The target is the CHY-type domain-containing protein.

Target sequence: MQEYFGIGLDSSSRCYHYHTKLDIVALKCAVCQKYYACYKCHDALEEHCFAATKSDETFPVLCGSCRQMLTLKEYKTGFCPYCRMLFNPNCQRHDSIYFSKE

Starting minibinder sequence: PQQQLQQLLARMQPFIAEMAAQYRGMSLAERARFLAENEEQRRKYYEAFKKLYVEAGYGDPGAEEDEEEAAAYKKKKKNQ

Here is the predicted structure of the unmutated complex.
């Protein structure tokens, strides 16, 4: 089962910083190659800034509800195609932190 | 306001459930094609969901502040 990291985690990858019902995704840091509940969790646990994944990354997102790895296109649908859970639509404001246009 | 959101979610549920049921049996390439084939309907639901979610009171009151934080974070990365 794919692991994810963060601060104040529940069983669905909600963290201290983002803990609404729909805050259930973790994002892969391109340097660490690990999934973090959010960039603030990453920065609290690591000594570098969160590194956005590039277009060659197959699975930049992890569904914290069912632990399935997701493609960027799957994440962008707004829900997990495996467990049906909706993602918080407000989180797209952070896309430039998590995903490189390259 | 909340009623419209709940009505939308009820309409979305069978669509999402049908997609998920088919999706599990597909290869990676089949999944990419499947997502492309139903993109228009998914986009309509997602945009409606985004709008009603905010109107029902679940919008982030600090949205402008979060955008400033994201911009500052990118600047910080550039300086490292």
């Amino acid at each position: 089962m794919q692991e994810y990291f963060g601060i104040g985690l529940d069983s669905s990858s909600r963290c201290y910083h983002y803990h609404t019902k729909l805050d259930i995704v973790a994002l892969k840091c391109a340097v660490c190659q690990k999934y973090y509940a959010c960039y603030k969790c990453h920065d609290a646990l690591e000594e570098h800034c969160f590194a956005a994944t590039k277009s060659d990354e197959t699975f930049p997102v992890l569904c914290g509800s069912c632990r399935q790895m997701l493609t960027l296109k799957e994440y962008k649908t707004g829900f997990c195609p495996y467990c049906r859970m909706l993602f918080n639509p407000n989180c797209q404001r952070h896309d430039s932190i998590y995903f490189s246009k390259e | 306001p909340q009623q419209q959101l709940q009505q939308l979610l009820a309409r979305m549920q069978p669509f999402i459930a049908e997609m998920a049921a088919q999706y599990r049996g597909m290869s990676l390439a089949e999944r990419a094609r499947f997502l492309a084939e139903n993109e228009e309907q998914r986009r309509k639901y997602y945009e409606a969901f985004k709008k009603l979610y905010v109107e029902a009171g679940y919008g982030d009151p600090g949205a402008e502040e979060d955008e400033e934080e994201a911009a500052a974070y990118k600047k910080k990365k550039k300086n490292q």

All structures and binding changes here come from a computational model assessing predicted interfaces, and none is measured.

## Step 1: positions 50 and 76

Mutating the binder from K to Y at position 50 and K to L at position 76 is a predicted loss for binding. In the starting design, the binder's K50 (helix 2) rests on target P89, and its K76 (helix 3) on target C49. The variant cannot be placed reliably on the target, so its contacts cannot show which mutation is responsible. The starting design remains the running best.

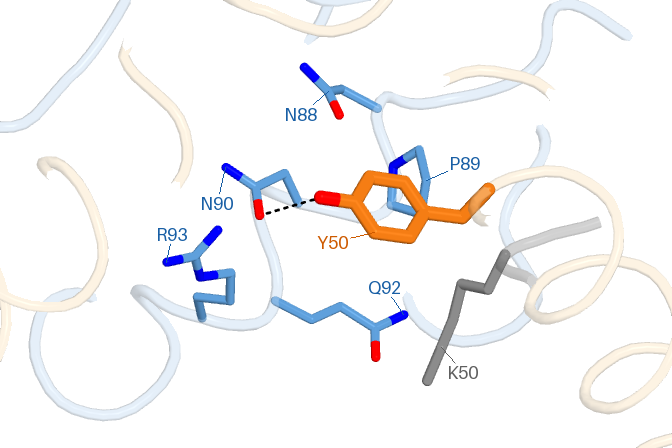
K to Y at binder position 50, with the old side chain in gray, the new one in orange and target residues, including P89, Q92 and R93, in blue. In every panel, a dashed line is a polar contact in that particular model; some don't hold up in repeat predictions, and the text doesn't count them.

## Step 2: positions 46 and 77

With Y to H at position 46 and K to R at position 77, the binder is predicted to bind the target better. On helix 2, binder H46 keeps the tyrosine's hydrogen bond to target Q92 but lies against T77 instead of G78 and P89. On helix 3, binder R77 keeps the lysine's contact with target C49 and its hydrogen bond to the F50 backbone, and adds one to the I97 backbone.

Arginine's broad guanidinium group can bridge separate backbone carbonyls, which may explain the gain, although neither mutation is tested alone. Both are carried forward.

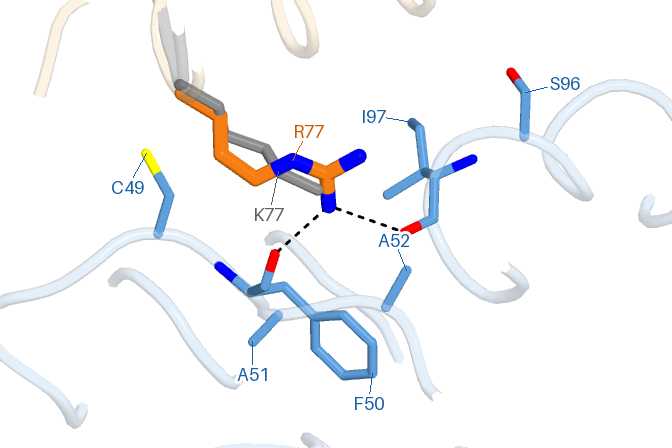
K to R at binder position 77, with target C49, F50 and I97.

## Step 3: positions 28, 46 and 77

With L to P at position 28, H to Y at position 46 and R to K at position 77, the binder's hold is expected to loosen. Binder Y46 returns to target G78 and P89, while binder K77 touches target C49 without the arginine's backbone hydrogen bonds. Binder P28 gives up the leucine's contact with target F59, and proline may also disturb helix 2. Undoing the previous step could account for much of the loss. The running best is unchanged.

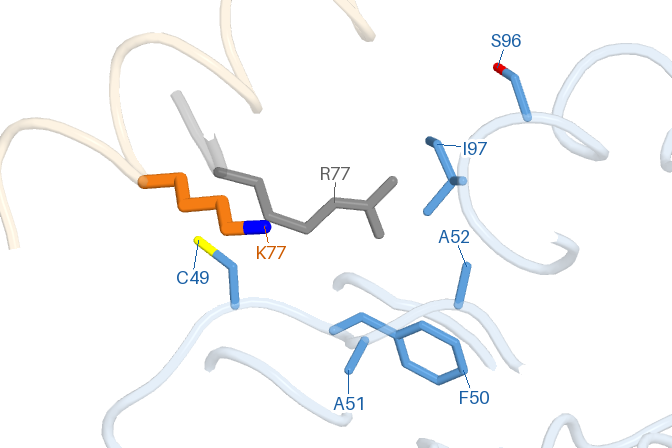
R to K at binder position 77, with target C49, F50 and I97.

## Step 4: positions 35, 49 and 66

Given L to A at position 35, F to L at position 49 and D to T at position 66, predicted binding drops sharply. In the running best, binder L35 lies against target K73 and E74, and binder F49 against the hydrophobic target residues L22, L86 and P89. Binder D66 only grazes target R93 and H94. No dependable bound structure emerges for the variant, so lost packing from two smaller helix 2 side chains is only a plausible cause. None of the mutations is kept.

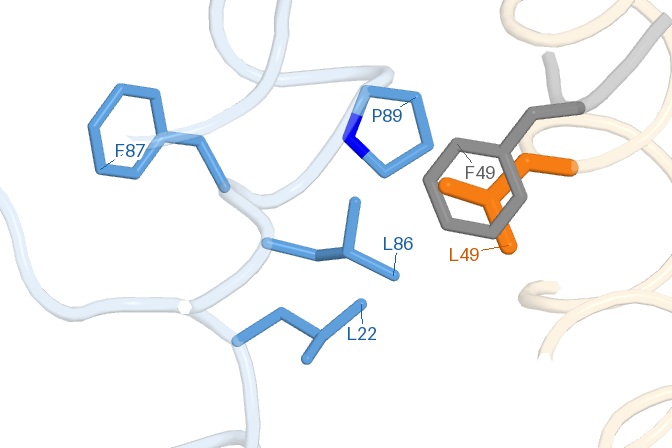
F to L at binder position 49, with target L22, L86 and P89.

## Step 5: positions 28 and 47

L to R at position 28 and E to R at position 47 are predicted to leave the binder holding on about as tightly. Both sit on helix 2. Binder R28 touches target F59 as the leucine does, perhaps through its long aliphatic stem, and neither residue at position 47 has a lasting target contact. Elsewhere, binder D66 gains a salt bridge to target R93, while binder R24 approaches the like-charged target R84; these effects may offset each other. The running best stays.

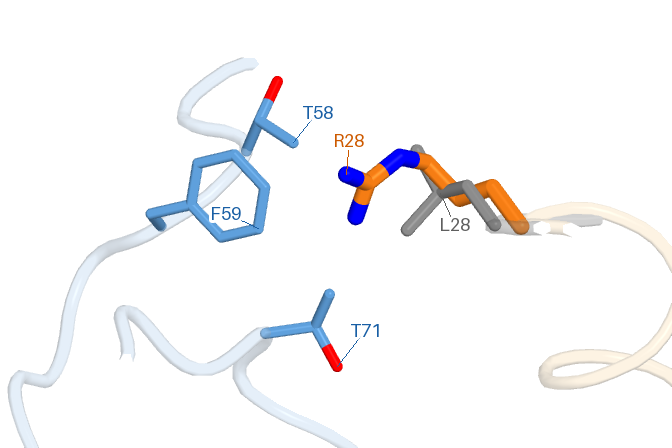
L to R at binder position 28, with target T58, F59 and T71.

## Step 6: position 1

For P to S at position 1, we'd expect binding on par with the running best's. Neither residue at this end of the binder engages the target consistently, which fits the result. Contacts shift elsewhere, with binder M12 reaching target L86 and binder R31 leaving target Y82, among others, to no clear net effect. The mutation is not kept.

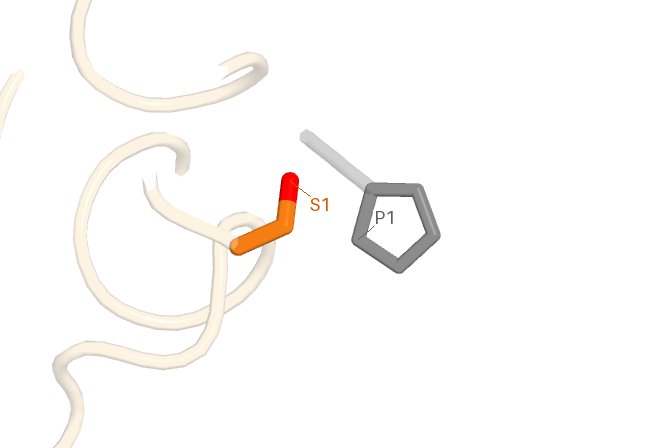
P to S at binder position 1, with the old binder overlaid on the new pose and no target residue near enough to draw.

## Step 7: positions 73 and 77

Y to R at position 73 with R to K at position 77 is a computed loss for binding. Binder Y73, on helix 3, nestles among target Y39, D43, C49, F50 and I97, and hydrogen bonds to D43 and the F50 backbone. Arginine there retains only the Y39 contact, while binder K77 merely brushes target C49. The neighboring binder residues A70 and K74 also lose touch with target I97 and S96. This stretch of helix 3 seems to lose its anchoring, though the two mutations cannot be separated. Both are discarded.

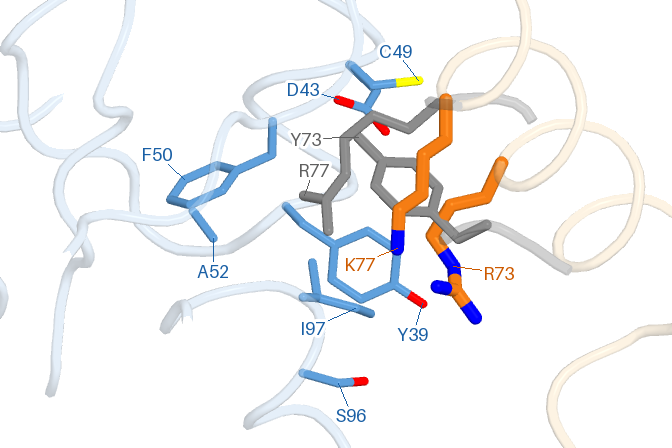
Y to R at binder position 73 and R to K at position 77, with target Y39, D43, C49, F50 and I97.

## Step 8: positions 46 and 49

With H to Q at position 46 and F to I at position 49 in place, the binder is modelled as binding far worse. Binder Q46 stays on target T77 but hydrogen bonds to the target's K76 backbone instead of Q92. Binder I49 makes no stable contact, giving up the phenylalanine's hold on target L22, L86 and P89. Isoleucine is hydrophobic too, but shorter and beta-branched, so reach and shape probably matter here. Position 46 may share the blame, and neither mutation is kept.

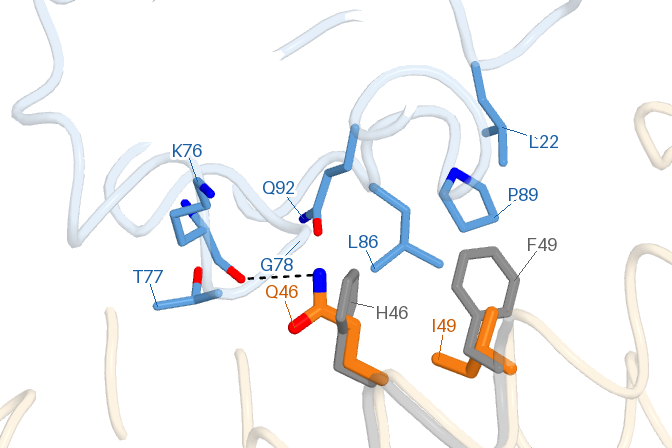
H to Q at binder position 46 and F to I at position 49, with target L22, T77, L86, P89 and Q92.

## Step 9: position 63

With A to S at position 63, the binder's grip is expected to hold steady. On helix 3, the alanine just skims target R93, and serine sits more fully against it. Binder D66 gains a salt bridge to the same arginine, while the backbone of binder Y58 loses its hydrogen bond to target N90. The exchange appears roughly even, and the running best stands.

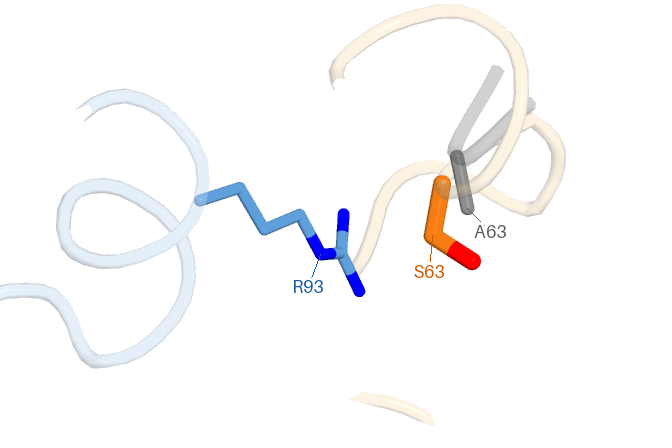
A to S at binder position 63, with target R93.

## Step 10: positions 16, 28 and 77

Given I to V at position 16, L to G at position 28 and R to V at position 77, computed binding drops. On helix 1, binder V16 preserves the isoleucine's contacts with target F79 and R84. Binder G28 no longer reaches target F59. Binder V77 still touches target C49, but its side chain cannot hydrogen bond to the F50 and I97 backbone. Those missing bonds are a likely cost, as is glycine's poor fit to a helix. All three mutations are dropped.

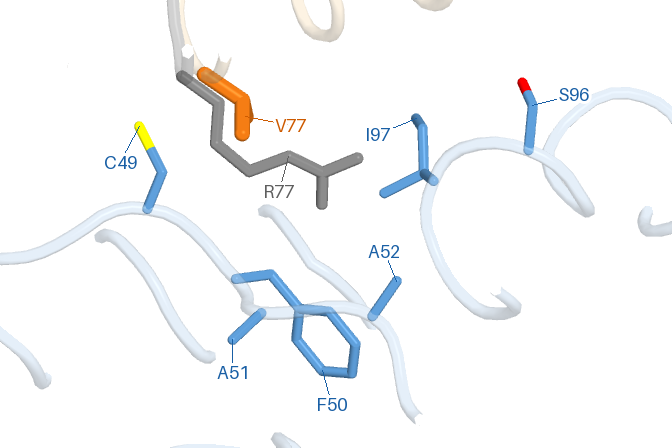
R to V at binder position 77, with target C49, F50 and I97.

## Step 11: positions 16 and 73

I to E at position 16 and Y to L at position 73 are predicted to leave the binder less tightly bound. Binder E16 loses target F79 and hardly reaches R84, despite their opposite charges, and binder M19 also comes off F79. This patch appears to prefer nonpolar partners. Binder L73 keeps target Y39 and C49 but loses D43, F50 and I97, and has no hydroxyl for hydrogen bonding. Either mutation could explain the loss, and neither is kept.

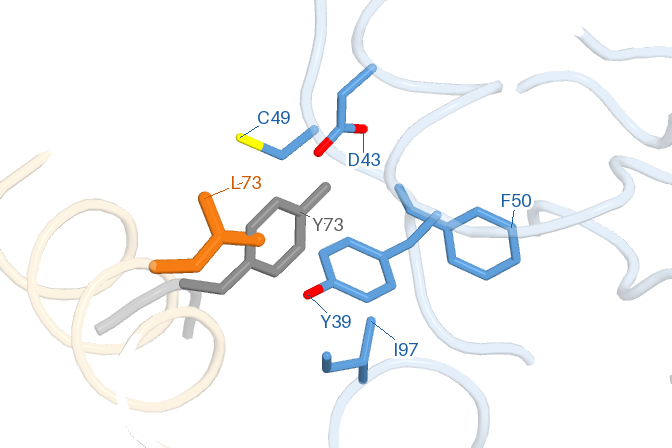
Y to L at binder position 73, with target Y39, D43, C49, F50 and I97.

## Step 12: positions 42, 44 and 50

For R to T at position 42, K to S at position 44 and K to R at position 50, we'd expect binding stronger than the running best's. All lie on helix 2. Binder T42 touches target T77, where the arginine touches both T77 and F79. Position 44 has no persistent target contact before or after, and binder R50 rests on target P89 as the lysine does. The backbone hydrogen bond from binder Y58 to target N90 is lost. These contacts do not explain the gain. All three mutations enter the running best.

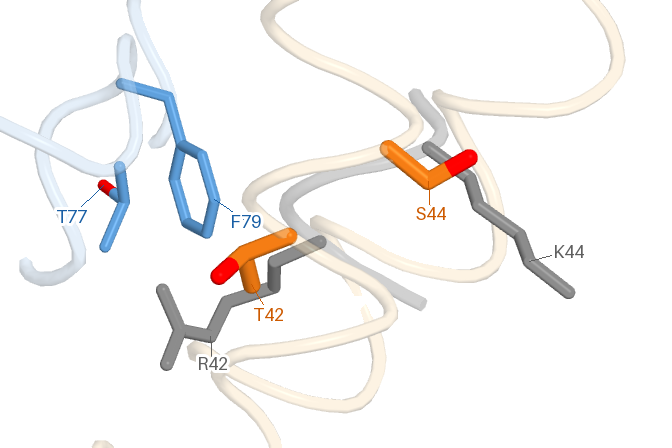
R to T at binder position 42 and K to S at position 44, with target T77 and F79.

## Step 13: position 63

A to W at position 63 is predicted to be binding-neutral. The binder's alanine now touches target R93, and the much larger tryptophan reaches N90 as well. Binder R50, however, comes close to target R93, and repulsion between them may cancel any benefit from the extra contact. The running best keeps its alanine.

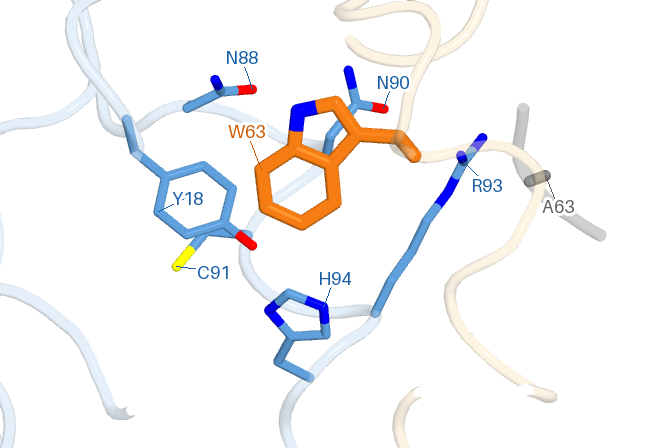
A to W at binder position 63, with the old binder overlaid on the new pose, near target N90, R93 and H94.

## Step 14: position 19

With M to Y at position 19 in place, the binder is expected to bind the target better. On helix 1, the methionine touches only target F79, whereas tyrosine covers both F79 and P81. Aromatic rings pack well against phenylalanine and proline, which probably explains the gain. It comes even though binder E69 loses a hydrogen bond to target Y39 and binder Q80 leaves target C49. As the only mutation in this step, Y19 gets the credit and is carried forward.

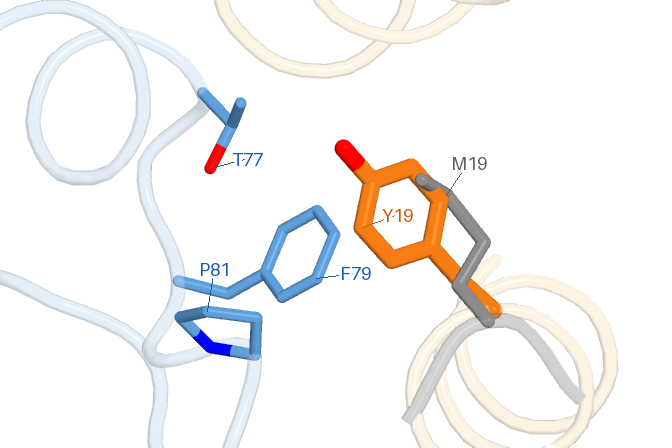
M to Y at binder position 19, with target T77, F79 and P81.

## Step 15: positions 16, 31 and 49

With I to D at position 16, R to V at position 31 and F to V at position 49, the binder's predicted hold loosens greatly. In the running best, binder I16 covers target F79 and R84, binder F49 covers target L22, L86 and P89, and binder R31 only skims target Y82. The variant's placement is too uncertain to read new contacts. A charge at position 16 and a short side chain at position 49 could each spoil nonpolar packing. The running best is retained.

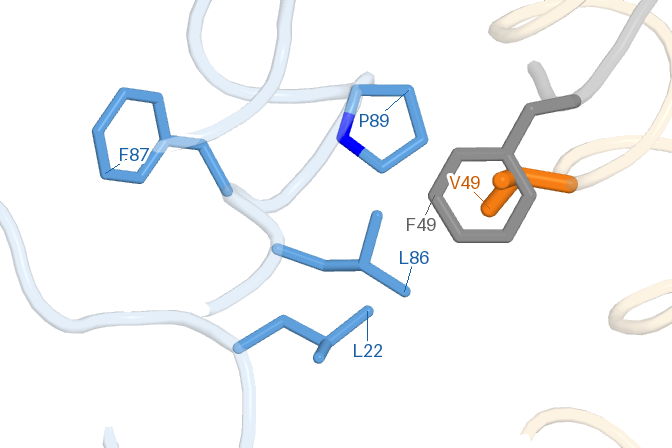
F to V at binder position 49, with target L22, L86 and P89.

## Step 16: positions 19, 35 and 77

Given Y to G at position 19, L to V at position 35 and R to Y at position 77, modelled binding falls steeply. Binder G19 has no side chain to cover target F79 and P81, and binder V35 keeps target K73 but loses E74. Binder Y77 touches target C49 but lacks the arginine's hydrogen bonds to the backbone of F50, S96 and I97. Losses on all three helices probably add up, and new contacts from binder L28 and R31 do not compensate. None of the mutations is kept.

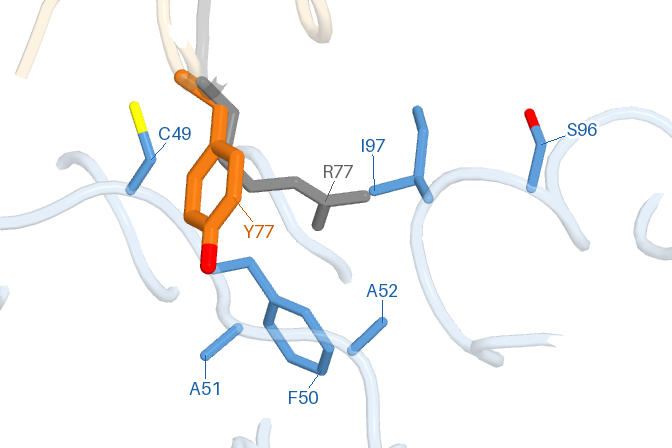
R to Y at binder position 77, with target C49, F50, S96 and I97.

## The final design

The overall best is the design from step 14, predicted to bind far better than the start and with a confidently modelled interface. It carries M to Y at position 19, R to T at position 42, K to S at position 44, Y to H at position 46, and K to R at positions 50 and 77.

Final sequence: PQQQLQQLLARMQPFIAEYAAQYRGMSLAERARFLAENEEQTRSYHEAFRKLYVEAGYGDPGAEEDEEEAAAYKKKRKNQ

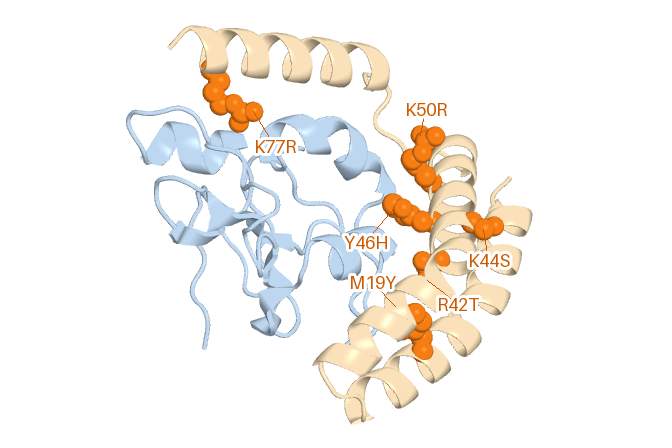
The final complex, with the target in pale blue, the binder in pale orange and side chains that differ from the start as orange spheres.

## What this target wants

On binder helix 1, the predictions favor a nonpolar residue such as I16 against target F79 and R84, and an aromatic Y19 across target F79 and P81. Only the gain at position 19 is isolated; the other preferences are inferred from combined mutations.

On helix 2, they favor the ring of F49 against target L22, L86 and P89, and a side chain with leucine's reach at position 35 against target K73 and E74. Every variant replacing F49 fares far worse. Binder T42, S44, H46 and R50 accompany predicted gains, but their individual worth is unknown.

On helix 3, they favor Y73, which combines ring packing with hydrogen bonds to target D43 and the F50 backbone, and R77, which bridges the target backbone at F50, S96 and I97. Acidic binder residues complement the target's charges, with D60 in the preceding loop and D66 pairing with R93, and E69 with K40.

The predictions argue against acidic residues at binder position 16, smaller side chains at positions 19, 35 and 49, and replacing Y73 or R77. The mutations tried at positions 1, 47 and 63 make little predicted difference.